Side-chain choices for a minibinder against HxlR

This site on HxlR, a putative HTH-type transcriptional activator from Lactobacillaceae, mixes aromatic and aliphatic side chains with charges of both signs. A binder has to cover the greasy surface without burying polar groups unpartnered. All structures and binding outcomes here are predictions, with no measurements behind them.

Target sequence: MTDIIRKDVKDRLENGDYSCSKELTLSMFSGKWKIVVLFHLGTDGPYRFNELMRLLPRVTHKVLTNQLREMVEDGLISREVITDSRVKVTYRITDRGRSLMPILNQMYEWGEKRIKELQITLQINVNPVEEIKGDELR

Starting 80-residue minibinder: DRKKERRRAARLRHFAVAKRIIRRARRKGDRDLLNFAKLYARQTISAFENGEPGEDAGEEDEEEKAETAALIAELREALQ

Folding the sequences together gives this model.
């Protein structure tokens, strides 16, 4: 098996709907938790579902289930069933998923640099002693 | 009550995990691990600061809000 991709992404490719390769790439980690899951699995994986639930602040079972399914369907992670003394389901990053990590690191570094620039500009007046009424500044 | 205790335990666990990952990354001097540690810490802050729906989006009282704010401030300092 060479590549795995979600059906809706495959259908878009066959229809020529991805006019820019950037759109395909962005679709691979669309979702609140996919980037963090990829890093957890690539750094310290594999993990079972409940272990991932404990690592992701305020994630719901439904949301994590859905995002893990999409990542498996896209070939970024694999779902393994291990039957030793009891049934265990674990998730592991694939080579395809690992190849995204350097790209995501560069995106993160760019964002961090920008955040520092903005914090210097915006946080001068943020102080627990004084109120800042952002909505009223419109 | 039991709901408040569970909320406090989850809050402490997530911030402790975030701090532990930061300390591990700095101890190892691993740039990629540090980038991940910072990403995780910022997502943790966002989840609690914005009151995002999660396991249970139960209301925090004023004491809990103060504890969360202190943990956020501590974690933000660690990110610098």
């Amino acid at each position: 098996m060479t590549d795995i991709i979600r059906k809706d992404v495959k259908d878009r490719l066959e229809n020529g709907d991805y006019s820019c390769s950037k759109e395909l790439t962005l679709s691979m980690f669309s979702g609140k938790w996919k980037i963090v899951v990829l890093f957890h699995l690539g750094t310290d994986g594999p993990y079972r579902f409940n272990e991932l639930m404990r690592l992701l602040p305020r994630v719901t079972h439904k949301v994590l289930t859905n995002q893990l399914r999409e990542m498996v369907e896209d070939g970024l992670i694999s779902r393994e069933v291990i039957t030793d003394s009891r049934v265990k389901v674990t998730y592991r990053i694939t080579d395809r998923g690992r190849s995204l990590m350097p790209i995501l690191n560069q995106m993160y570094e760019w964002g961090e640099k920008r955040i520092k620039e903005l914090q210097i500009t915006l946080q001068i007046n943020v102080n627990p002693v004084e109120e800042i009424k952002g909505d009223e500044l419109r | 009550d039991r709901k408040k205790e569970r909320r406090r335990a989850a809050r402490l666990r997530h911030f402790a995990v975030a701090k532990r990952i930061i300390r591990r990354a700095r101890r190892k001097g691993d740039r990629d691990l540090l980038n991940f540690a910072k990403l995780y810490a910022r997502q943790t802050i966002s989840a609690f600061e914005n009151g995002e729906p999660g396991e249970d989006a139960g209301e925090e009282d004023e004491e809990e809000k103060a504890e969360t704010a202190a943990l956020i401030a501590e974690l933000r300092e660690a990110l610098q």

Each variant mutates the incumbent, meaning the best binder so far, and is compared with it.

1. With R42→I, the binder is expected to bind less tightly. R42, on binder helix 2, forms a salt bridge with target E112, which isoleucine cannot do. That loss is a plausible cause, though the variant has no reliable pose to inspect.

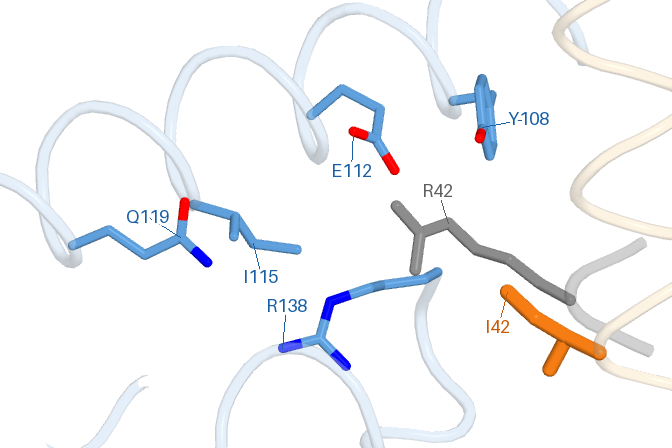
R42→I near target Y108 and E112, with the old side chain gray, the new one orange and target residues blue. Only one of the repeated predictions is pictured each time, with dashes for its possible hydrogen bonds; the text counts only contacts that most of the models share.

2. The model suggests that R13→V leaves affinity lower than before. R13, on helix 1, sits near the like-charged target R54, so removing its charge might seem helpful. The valine variant cannot be placed with confidence, and the contacts do not explain the result.

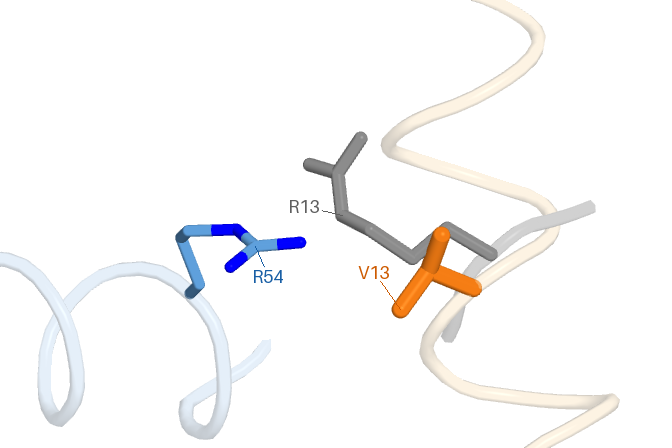
R13→V beside target R54, with the variant laid onto the earlier pose.

3. Introduced together, N35→T and K38→M are a predicted setback for binding. Both original helix 2 residues lie against target Y108, and N35 also hydrogen-bonds to target E109. The new pose is uncertain, and neither mutation can be blamed alone.

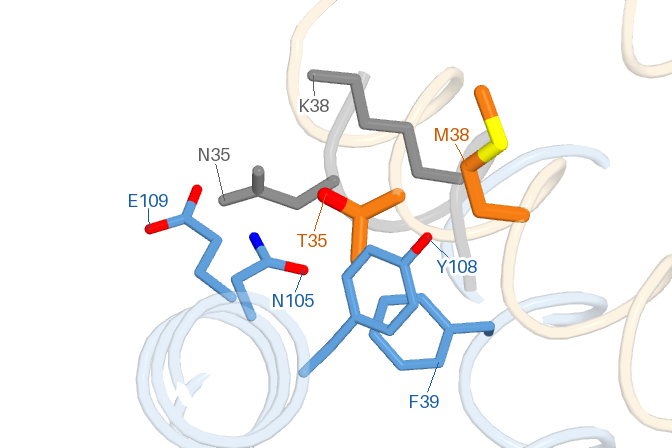
N35→T and K38→M with target F39, N105, Y108 and E109.

4. Computed binding after N35→Q is weaker. Glutamine keeps the amide but adds a methylene, which may spoil the fit to target Y108 and E109. No dependable pose is available to check this.

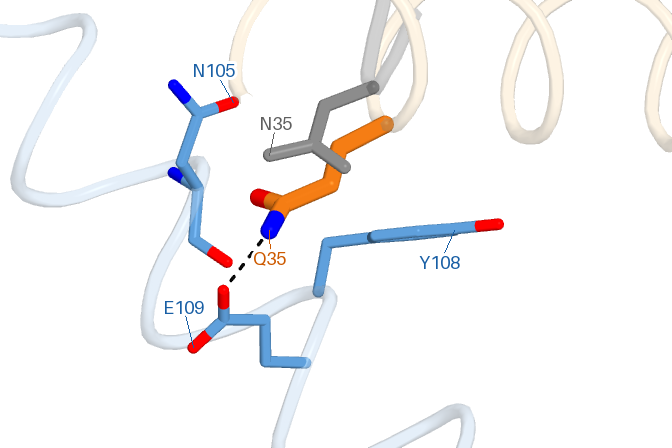
N35→Q with target N105, Y108 and E109.

5. With N35→S, the binder is expected to hold less tightly, again with an uncertain pose. Serine may be too short to reach target E109 while touching target Y108. Alongside the glutamine result, this suggests that length matters here as well as polarity.

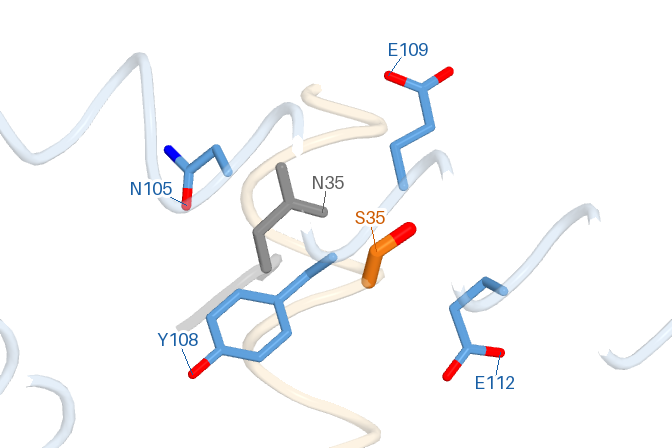
N35→S with target N105, Y108, E109 and E112.

6. The model suggests that I21→Y raises affinity. On helix 1, isoleucine only grazes target H40, whereas tyrosine rests against it and hydrogen-bonds to it. The added reach and polar tip apparently outweigh a lost backbone hydrogen bond from binder E52 to target R58. This variant becomes the incumbent.

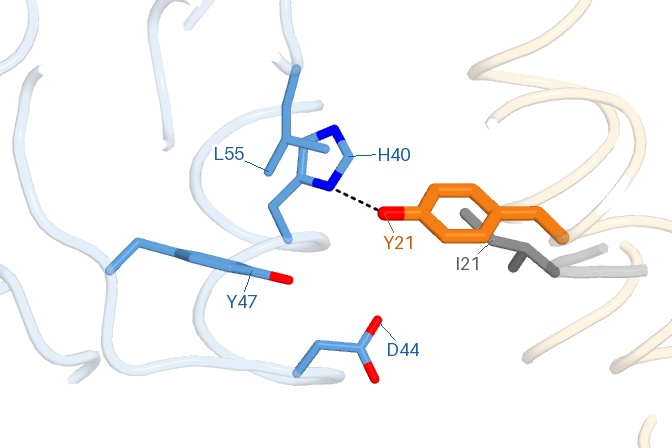
I21→Y with target H40, D44, Y47 and L55.

7. Together, I22→L and F48→Y are a large predicted improvement. Position 22, on helix 1, has no stable target contact either way, and both rings at position 48, on helix 2, lie against target R58. Binder Y21 switches its hydrogen bond from target H40 to D44, and the backbone of binder A47 gains one to target R58. Credit cannot be divided, and both mutations carry forward.

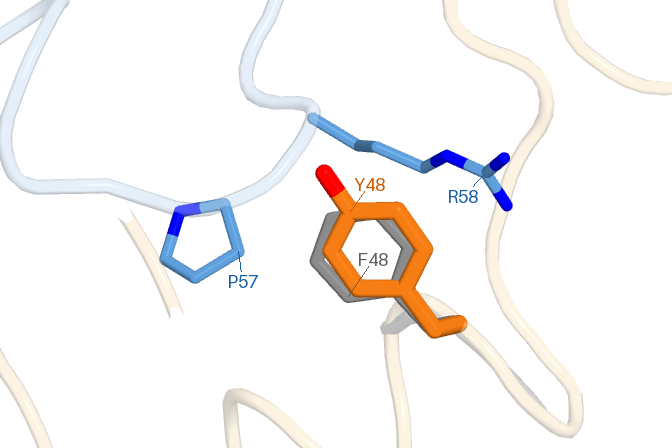
F48→Y with target P57 and R58.

8. Modelled binding after L33→F is weaker. The larger helix 2 side chain turns a glancing contact with target T43 into real packing, while binder Y40 trades packing against target L55 for V36. The added bulk may disturb a better fit nearby.

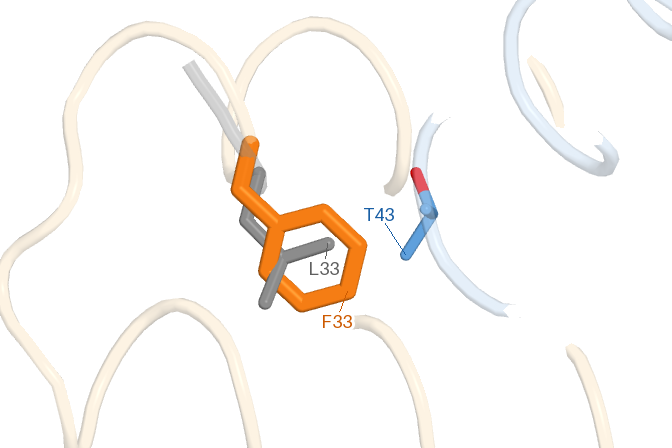
L33→F beside target T43.

9. With R24→Q and D32→L, the binder is expected to bind far less tightly. On helix 1, Q24 gives up the salt bridge to target D44 and finds no lasting replacement. On helix 2, L32 keeps contact with target N105, adds target M101 and removes a negative charge near target E109. Since that looks favorable, the lost bridge is the likelier cause, though it is not tested alone.

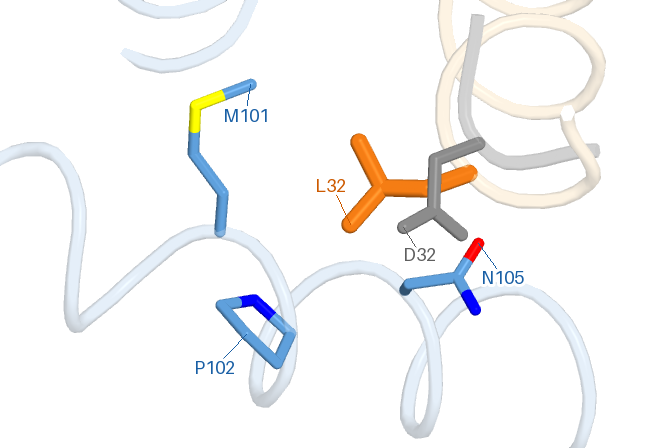
D32→L with target M101, P102 and N105.

10. The model suggests that Y21→I with R24→H leaves affinity far lower, and it yields no trustworthy pose. Y21 leans on target H40 and hydrogen-bonds to target D44, which R24 also engages. Isoleucine has no hydroxyl, and histidine is shorter than arginine and mostly neutral, so that carboxylate probably loses both partners.

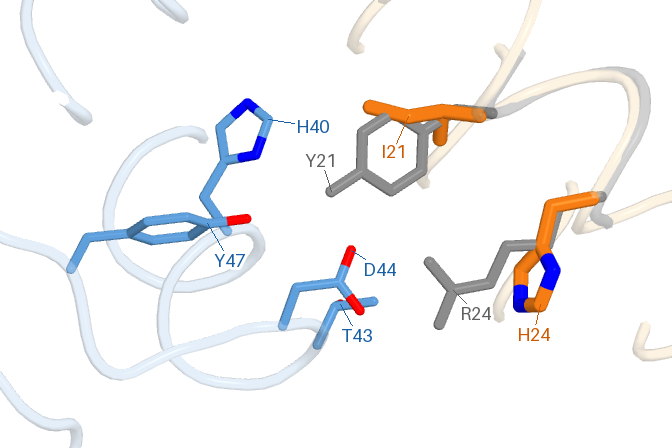
Y21→I and R24→H laid onto the earlier pose, with target H40, T43, D44 and Y47.

11. Introduced into this binder, K38→I and A47→Q are a large predicted setback. K38 only brushes target Y108 in the incumbent, while A47, further along helix 2, sits against target P57 with its backbone bonded to target R58. Glutamine may crowd that close approach, but the pose is unreliable and the effects cannot be separated.

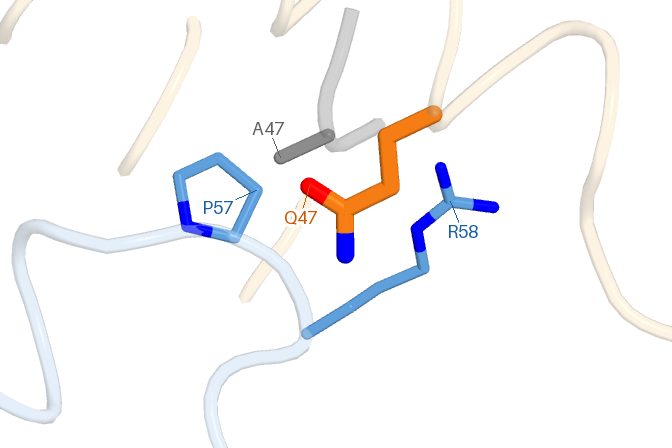
A47→Q with target P57 and R58.

12. Predicted binding after R13→M and K38→L is much weaker. M13 touches target R54 and L55 but lacks arginine's hydrogen bond to the R54 backbone, and L38 loses the faint contact with target Y108. The binder shifts, gaining a salt bridge from its R20 to target D44 but losing hydrogen bonds from its Y21 and Y40 to target D44 and L55, respectively. Either mutation could be responsible.

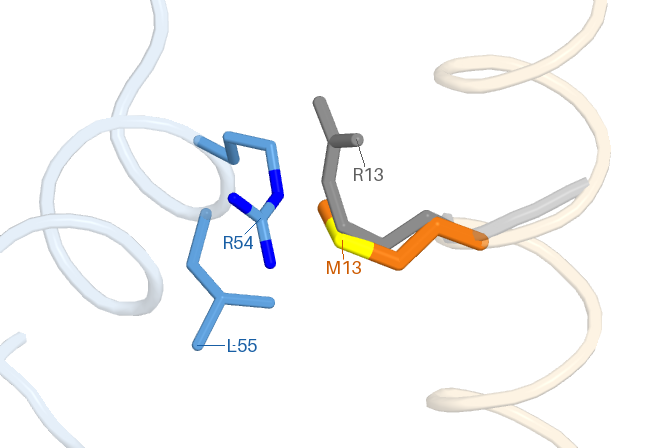
R13→M with target R54 and L55, the old binder laid onto the new pose.

13. With Y21→K, the binder is expected to bind less tightly. Lysine makes a salt bridge to target D44 in place of tyrosine's hydrogen bond, but no longer covers target H40. The ring seems to be worth more than the added charge.

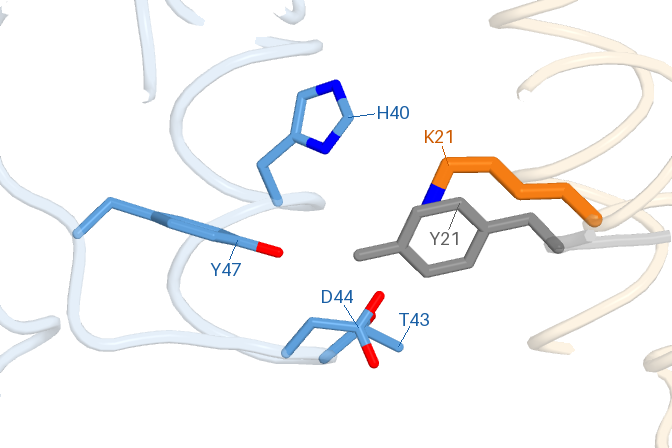
Y21→K with target H40, T43, D44 and Y47.

14. The model suggests that N35→W plus L39→E leaves affinity far lower than before. W35 spreads over target Y108, E109 and E112 but forfeits hydrogen bonds to target N105 and E109. E39, also on helix 2, keeps contact with target Y108 and loses target V36. Lost hydrogen bonds and a carboxylate on a greasy surface could both contribute.

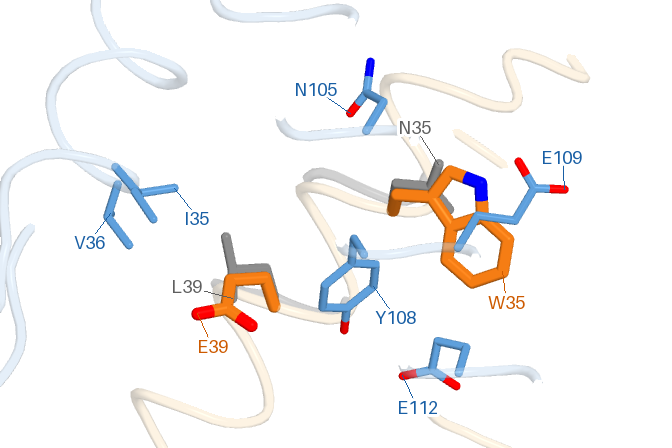
N35→W and L39→E with target I35, V36, N105, Y108, E109 and E112.

15. Y48→D is a computed setback for binding. Aspartate forms a salt bridge with target R58 where tyrosine lies against it. An ion pair must pay to shed water, so aromatic packing may be the better bargain beside this arginine.

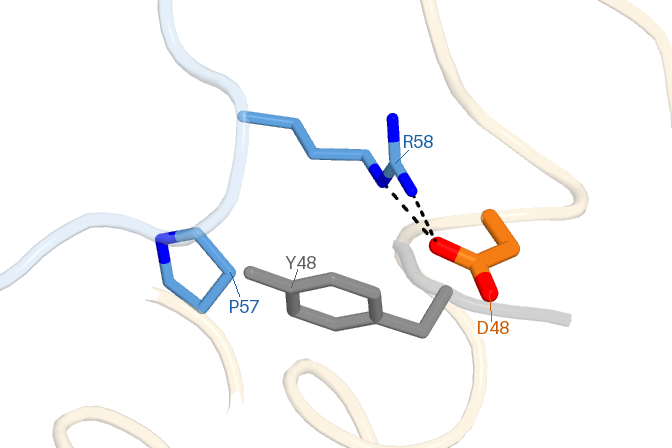
Y48→D with target P57 and R58.

16. Binding after T44→N is predicted to be much weaker. Threonine, on helix 2, nestles against target P57, while asparagine has no consistent contact. The binder moves, and its R13 and Y21 lose hydrogen bonds to target R54 and D44, respectively. Threonine's compact, branched shape may help seat the helix.

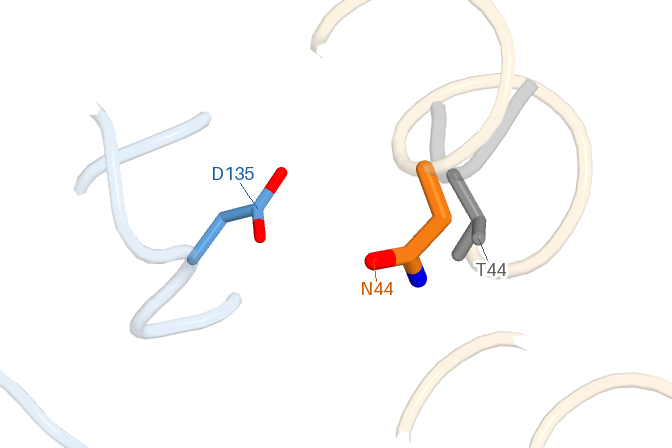
T44→N with target D135, the old binder laid onto the new pose.

17. With D32→M, the binder is expected to bind more tightly. Methionine keeps contact with target N105, reaches target M101 and removes the like charge near target E109. Binder Y21 and L33 also gain target F39, while binder F36 exchanges target H40 for I35. Less repulsion and more nonpolar packing probably both help, and this variant becomes the incumbent.

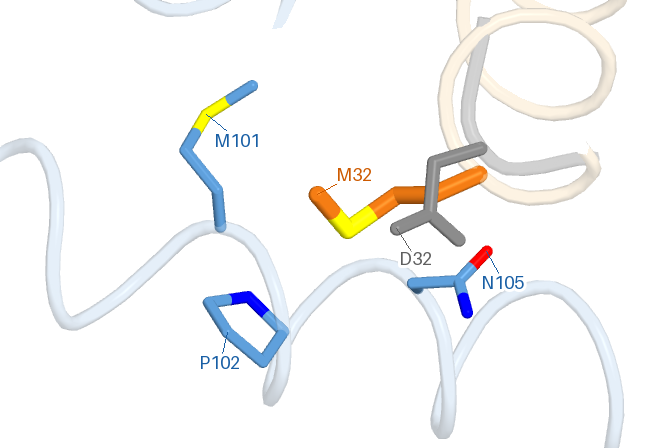
D32→M with target M101, P102 and N105.

18. The model suggests that K28→R with F36→L leaves affinity far lower. Neither residue at position 28, on helix 1, steadily engages the target. F36, on helix 2, spans target I35, F39, M101 and L104, of which leucine retains only F39 and M101. Underfilling this patch is the likely cause, although the pair does not isolate it.

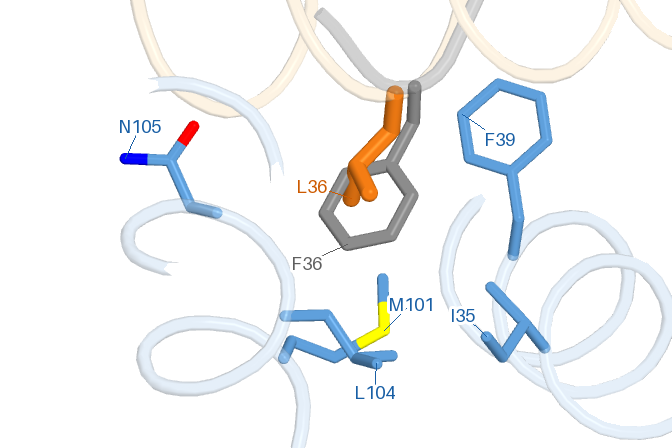
F36→L with target I35, F39, M101, L104 and N105.

The best design overall is variant 17, carrying I21→Y, I22→L, D32→M and F48→Y. Its interface is confidently modelled, and its predicted binding is far better than that of the start.

Final sequence: DRKKERRRAARLRHFAVAKRYLRRARRKGDRMLLNFAKLYARQTISAYENGEPGEDAGEEDEEEKAETAALIAELREALQ

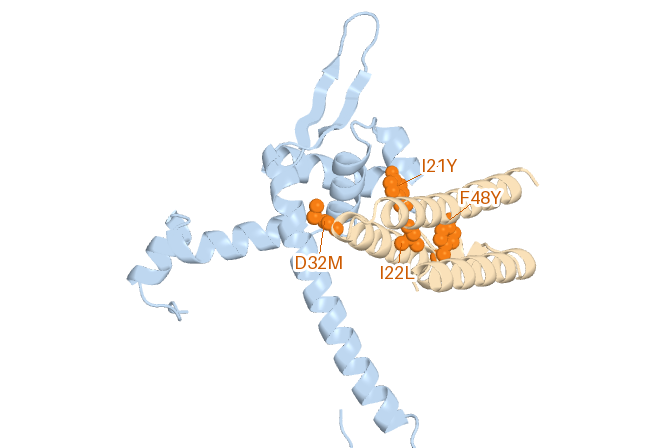
The final complex, with the target pale blue, the binder pale orange and the side chains changed from the start as orange spheres.

For this target, the predictions favor a hydrophobic center on binder helix 2: methionine at 32 against target M101, phenylalanine at 36 across the target's I35, F39 and L104, and leucine at 33 and 39. They also favor tyrosine at binder 21, meeting target H40 and D44, and an aromatic ring at binder 48 beside target R58.

Around that center, they favor asparagine at binder 35 for target N105 and E109, and arginines at binder 13, 24 and 42 for target R54, D44 and E112, respectively. Compact binder residues, T44 and A47, suit target P57. The evidence for binder positions 24, 36, 39 and 47 comes only from paired mutations, so it is less certain.

The predictions argue against trading ring packing for a salt bridge, removing the existing bridges to target D44 and E112, changing the length of binder residue 35, and adding bulk at binder 33 or beside target P57.